# Redesigning an antibody Fv against a TusA family sulfurtransferase

The target is a sulfurtransferase TusA family protein from Bacillota, or possibly one domain of it.

Target sequence: MSKKIDCLGDFCPIPLLKAEQEYKKIKNGEKFTIITDLSCATSNIRSAFKDEKCIIEDEEEMPGIWKITIKKL

The binder is an antibody Fv, with its heavy and light chains each numbered sequentially.

Starting design: VH: EVQLQQSGPELEKPGASVKISCKASGYTFTDYLMNWVKQSNGKSLEWIGNILIAEDYTSYNQKFKGRATLTVDKSSSTAYMQLKSLTSEDSAVYYCARMATTESSLDYWGQGTTLTVSS VL: DIQMTQSPASLSASVGETVTITCRASKNVDNVLAWYQQKQGKSPQLLVYNANILGEGVPSRFSGSGSGTQFSLKINSLQPEDFGSYYCQHLFIFPLTFGGGTKLEIK

The site on the target comprises a loop from G9 to P13, the following helix with I14, L17 and Q21, and a second helical stretch from C40 to A48. All structures and binding effects described here are computed, not measured. Each mutant is built from, and compared with, the best design so far, called the incumbent.

## 1. Light N50->Q

Replacing light N50 with Q is predicted to tighten binding. Both side chains, in CDR-L2, rest against the target's F11, while light D30 loses its contact with the target's C40. Glutamine offers the same amide on a longer arm, which may fit the aromatic ring better, although the contacts alone do not explain the gain. This mutant becomes the incumbent.

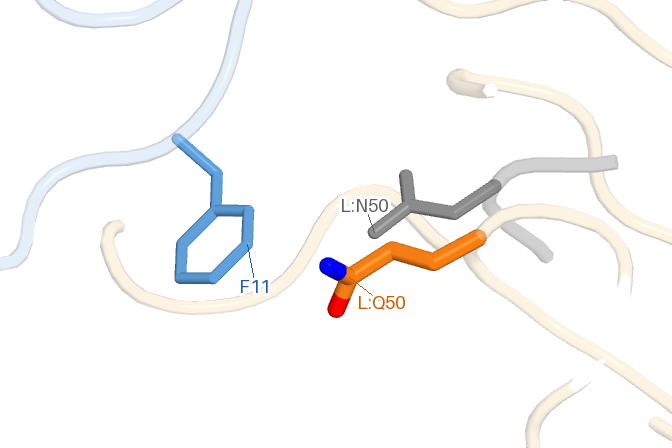
Light N50->Q beside the target's F11, with the old side chain gray, the new one orange and target residues blue. Here and below, any dashes link polar atoms that lie close in one sampled model; the text goes by what most predictions agree on, which may be fewer bonds.

## 2. Heavy E55->S and heavy S104->Y

With heavy E55->S and heavy S104->Y together, computed binding drops sharply. In the incumbent, heavy E55 in CDR-H2 touches and hydrogen-bonds to the target's Q21, and heavy S104 in CDR-H3 hydrogen-bonds to the backbone of the target's C12. The mutant cannot be placed reliably on the target. Serine may be too short at the first position, or tyrosine too bulky at the second, but the effects cannot be separated. Neither replacement is kept.

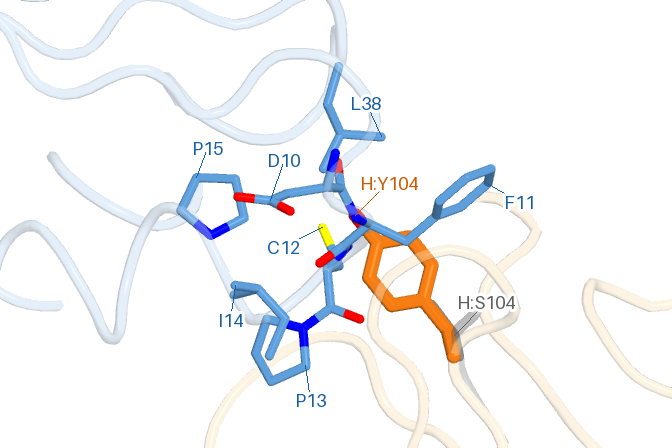
Heavy S104->Y near target residues D10 to P15 and L38, with the mutant laid onto the earlier design's pose.

## 3. Heavy T101->S

Heavy T101->S makes the Fv much less likely to bind, by the model. This CDR-H3 threonine hydrogen-bonds to the target's D10, makes a backbone-to-backbone hydrogen bond with its F11, and leans on its I14. No dependable binding geometry emerges with serine. Since serine retains the hydroxyl and backbone groups, the missing methyl is the likely cause: it may supply the I14 contact and help hold the loop in shape. Threonine stays.

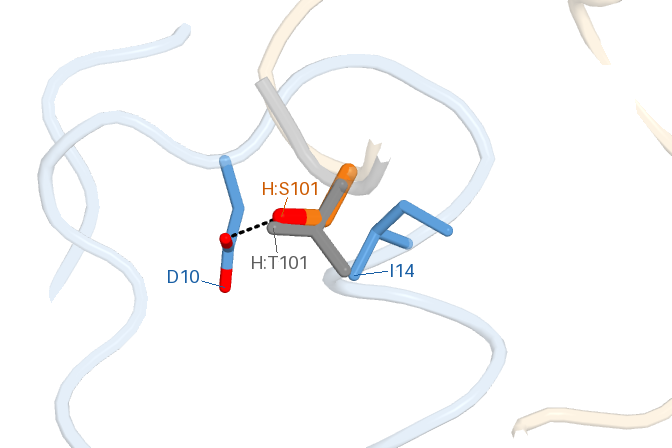
Heavy T101->S with the target's D10 and I14.

## 4. Heavy T102->S and light Q50->N

The combination of heavy T102->S and light Q50->N is expected to hurt binding. Heavy residue 102, in CDR-H3, only grazes the target's G9 and F11 as either threonine or serine, and light residue 50 still meets F11. The light replacement undoes the gain of mutant 1, so it plausibly accounts for at least part of the loss, and the serine's own effect is unknown. The incumbent is unchanged.

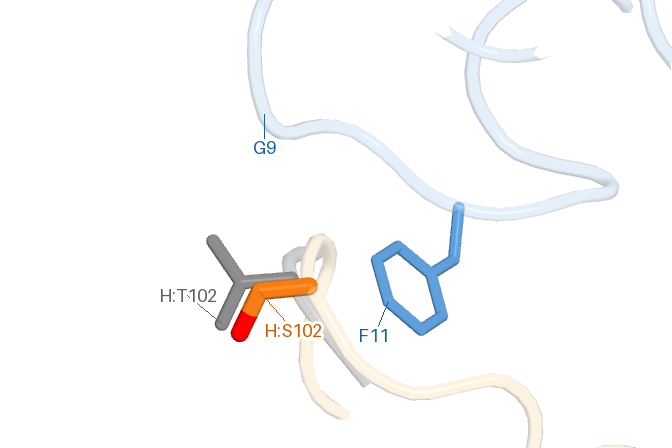
Heavy T102->S with the target's G9 and F11.

## 5. Heavy Y57->D

The heavy Y57->D mutant is predicted to bind more weakly. The tyrosine, in CDR-H2, spreads across the target's L17, E20 and Q21, whereas aspartate reaches only Q21. A short, charged side chain is a poor cover for leucine, and it also brings negative charge near the acidic E20. Either could explain the loss, and the replacement is dropped.

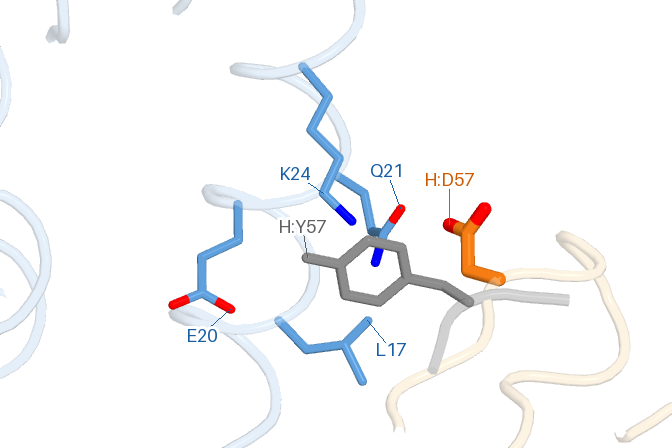
Heavy Y57->D with the target's L17, E20, Q21 and K24.

## 6. Heavy L33->Y and light F92->S

Pairing heavy L33->Y with light F92->S sends computed binding far down. Heavy L33 in CDR-H1 normally sits against the target's I14. Light F92 in CDR-L3 lies on the target's C40 and N44, and its backbone hydrogen-bonds to N44. The mutant's position on the target is uncertain. Tyrosine could crowd I14, and serine removes a broad nonpolar surface, but the loss cannot be assigned to either alone. Both are discarded.

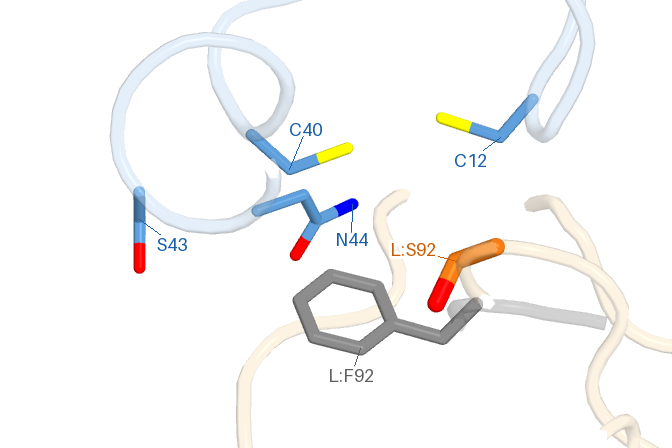
Light F92->S with the target's C12, C40, S43 and N44.

## 7. Heavy T102->V

After heavy T102->V, the Fv is less likely to bind, by the model. The threonine makes only glancing contact with the target's G9 and F11, yet the valine mutant has no trustworthy bound arrangement. Valine is nearly the same shape, with a methyl in place of the hydroxyl. This suggests that polarity matters here, perhaps for facing water or shaping CDR-H3, though the contacts do not settle it. Threonine is retained.

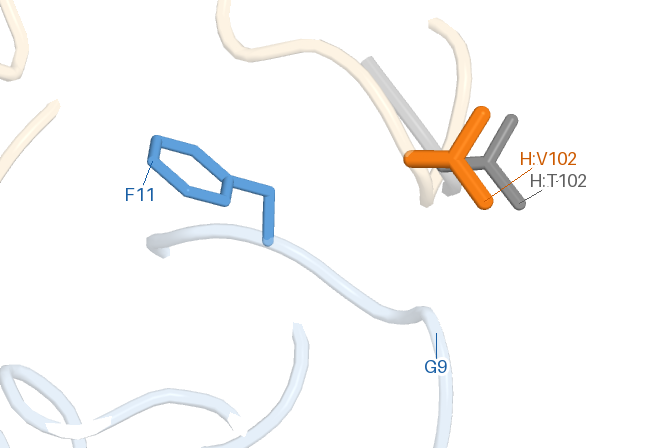
Heavy T102->V with the target's G9 and F11.

## 8. Heavy S104->R

Heavy S104->R is predicted to weaken binding greatly. The serine's hydrogen bond to the backbone of the target's C12 requires a close approach, and with arginine the model finds no convincing complex. A long, charged side chain probably cannot fit so near the target loop. A shortage of room would also suit the result with tyrosine in mutant 2, although that mutant carries a second replacement. Serine remains.

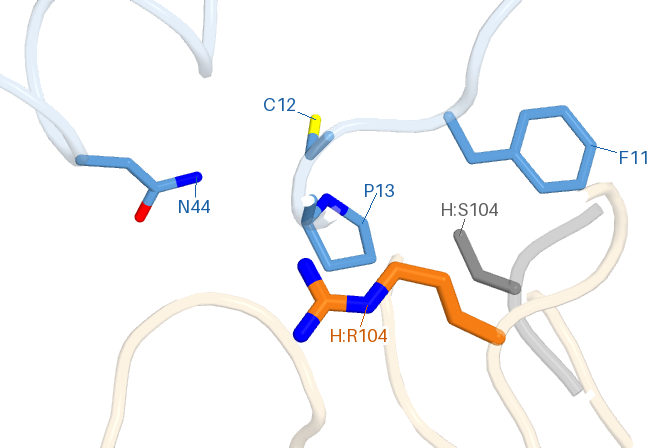
Heavy S104->R with the target's F11, C12, P13 and N44.

## 9. Heavy L33->M

Computed binding falls steeply with heavy L33->M. The leucine's contact with the target's I14 gives way to a complex too uncertain to interpret. Methionine is also hydrophobic and similar in volume, but it is unbranched and more flexible. The position therefore seems to need leucine's compact shape, which the tyrosine in mutant 6 also lacks. The incumbent stands.

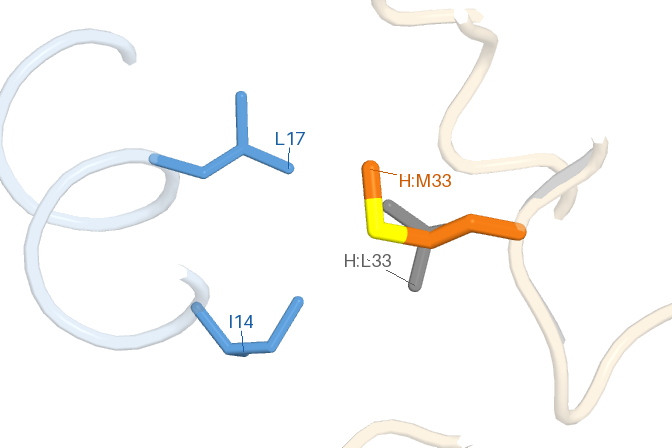
Heavy L33->M with the target's I14 and L17.

## 10. Heavy Y57->I

With heavy Y57->I, the Fv is predicted to bind more tightly. Isoleucine keeps the tyrosine's contacts with the target's L17 and Q21 and gives up the one with E20. Nearby, heavy E55 gains a salt bridge to the target's K18. Aspartate in mutant 5 also loses E20, so the comparison points to nonpolar contact with L17 as the more valuable feature. The smaller side chain may additionally let CDR-H2 settle where the salt bridge can form. This mutant is the new incumbent.

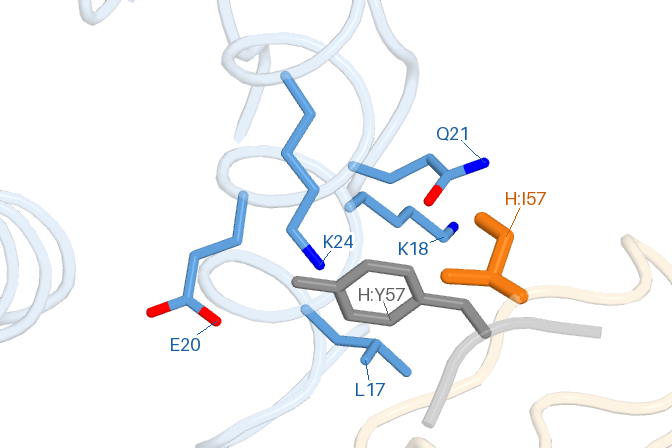
Heavy Y57->I with the target's L17, K18, E20, Q21 and K24.

## 11. Light L91->W

Light L91->W is expected to hurt binding. The leucine, in CDR-L3, just brushes the target's C12 and P13. Tryptophan presses against P13, and light I93 gains contact with the target's S47. Aromatic rings often pair well with proline, but the added contacts do not account for this outcome. The large ring may disturb the surrounding antibody loops. Leucine is kept.

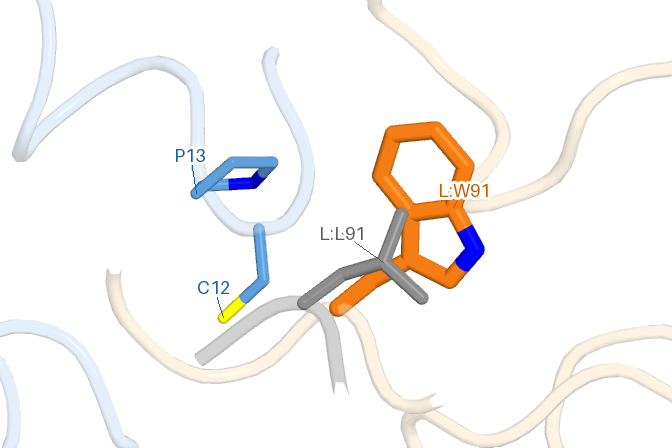
Light L91->W with the target's C12 and P13.

## 12. Heavy M99->Q

By the model, heavy M99->Q leaves the Fv far less likely to bind. This CDR-H3 methionine lies against the target's P13, and the glutamine mutant yields no reliable placement. Glutamine has a similar reach but ends in an amide that needs hydrogen-bond partners. A proline ring offers none, so a nonpolar side chain is probably needed. The replacement is rejected.

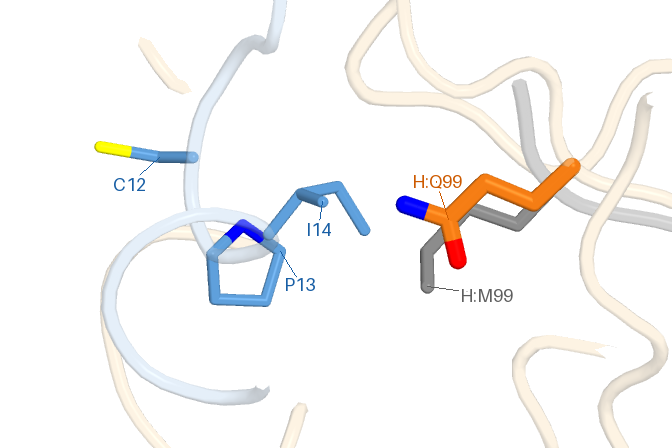
Heavy M99->Q with the target's C12, P13 and I14.

## 13. Heavy S59->R and heavy M99->R

Heavy S59->R together with heavy M99->R produces a large fall in computed binding. In the incumbent, heavy S59 in CDR-H2 is at the fringe of the target's L17, and heavy M99 meets its P13. How the mutant would sit on the target is unresolved. Both replacements put bulky charges beside nonpolar surface. The result agrees with mutant 12 in suggesting that heavy position 99 resists polar groups, but neither arginine is tested alone. Neither is carried forward.

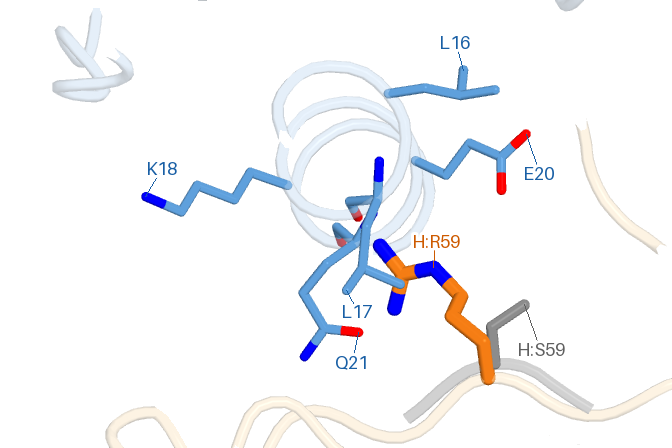
Heavy S59->R near the target's L16, L17, K18, E20 and Q21, with the mutant laid onto the earlier design's pose.

## 14. Heavy M34->I and light I93->L

The mutant carrying heavy M34->I and light I93->L is predicted to bind more tightly. Heavy residue 34, in CDR-H1, has no consistent contact with the target before or after. In CDR-L3, light I93 touches the target's L16 and A48, while leucine shifts to S47 and A48. Heavy I57 also gains contact with the target's K18. Leucine may suit the helical surface better, or the heavy isoleucine may adjust its loop from within, and the credit cannot be divided. Both replacements enter the incumbent.

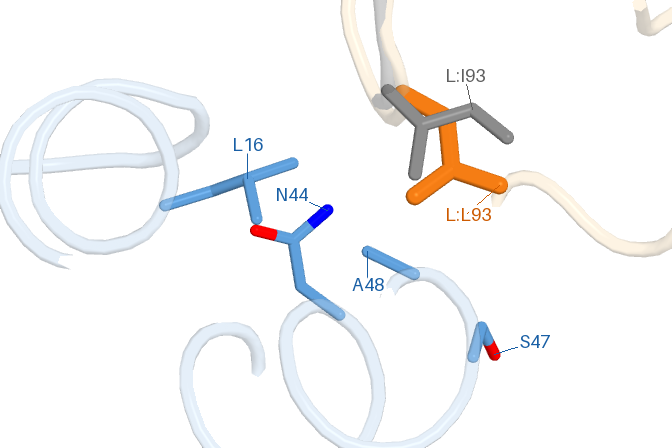
Light I93->L with the target's L16, N44, S47 and A48.

## 15. Light L91->I

Computed binding goes down with light L91->I. Isoleucine makes firmer contact with the target's P13 than leucine does, and light L93 now reaches the target's N44. As in mutant 11, added contact comes with a poorer prediction. Size cannot be the whole explanation, since isoleucine and leucine are isomers. Leucine's shape may simply suit CDR-L3 best, and it stays.

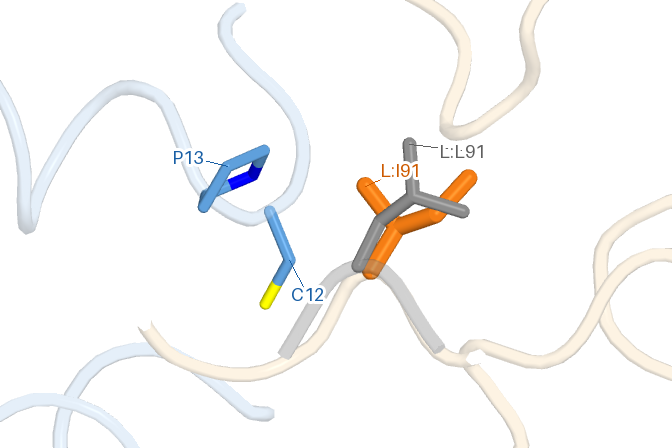
Light L91->I with the target's C12 and P13.

## 16. Heavy L106->F

Heavy L106->F leaves predicted binding essentially unchanged. Neither side chain at this CDR-H3 position makes lasting contact with the target, which may be why the larger ring is tolerated. With no clear gain, the incumbent is retained.

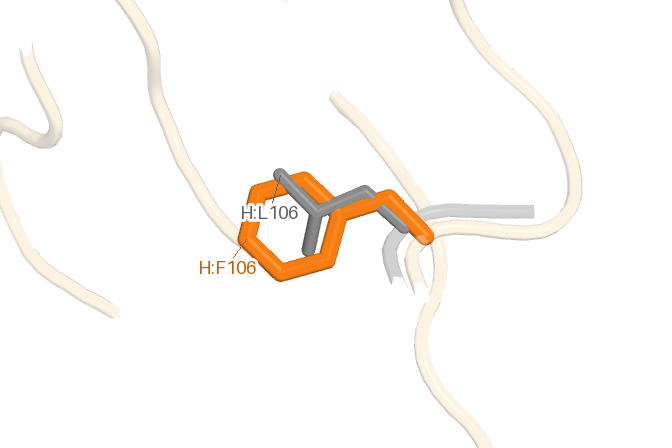
Heavy L106->F, with no target residue close enough to be drawn.

## The resulting design

The best design overall is mutant 14, which carries heavy M34->I, heavy Y57->I, light N50->Q and light I93->L. It is predicted to bind much more tightly than the starting Fv, although the modelled interface is only moderately certain.

Final design: VH: EVQLQQSGPELEKPGASVKISCKASGYTFTDYLINWVKQSNGKSLEWIGNILIAEDITSYNQKFKGRATLTVDKSSSTAYMQLKSLTSEDSAVYYCARMATTESSLDYWGQGTTLTVSS VL: DIQMTQSPASLSASVGETVTITCRASKNVDNVLAWYQQKQGKSPQLLVYQANILGEGVPSRFSGSGSGTQFSLKINSLQPEDFGSYYCQHLFLFPLTFGGGTKLEIK

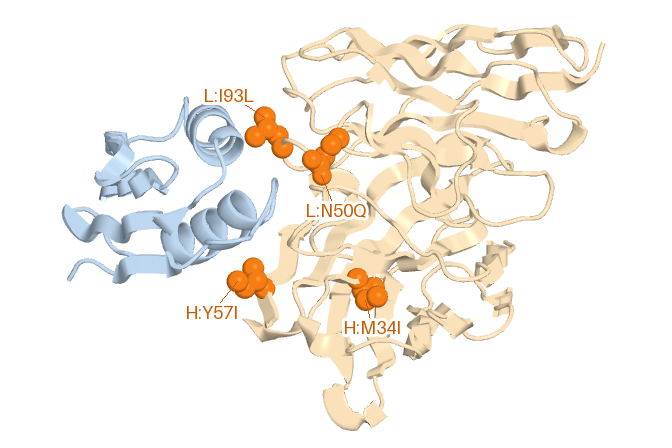
The whole final complex, with the target pale blue, the binder pale orange and side chains that differ from the start shown as orange spheres.

## What this target wants from a binder

Around the target's F11 to I14, the predictions favor closely fitted side chains. Heavy T101 and S104 supply hydrogen bonds to the target backbone, heavy L33 and T101 meet I14, and nonpolar heavy M99 suits P13. Glutamine is preferred to asparagine at light 50, beside F11.

Along the target's L17 to Q21, the predictions favor a branched hydrophobic residue at heavy 57, alongside heavy L52, with acidic heavy E55 paired to K18. In the final model, light F92, L93 and F94 provide nonpolar cover for the target's N44, S47 and A48 and for its P13, L16 and L17, though their individual contributions are not isolated.

The predictions argue against a long, charged residue at heavy 104, polar groups at heavy 99 and aspartate at heavy 57. They also discourage assuming that similar residues are interchangeable, since conservative replacements at heavy 33, 101 and 102 and at light 91 all lower computed binding. At light 91, extra contact with the target is no reason to give up leucine.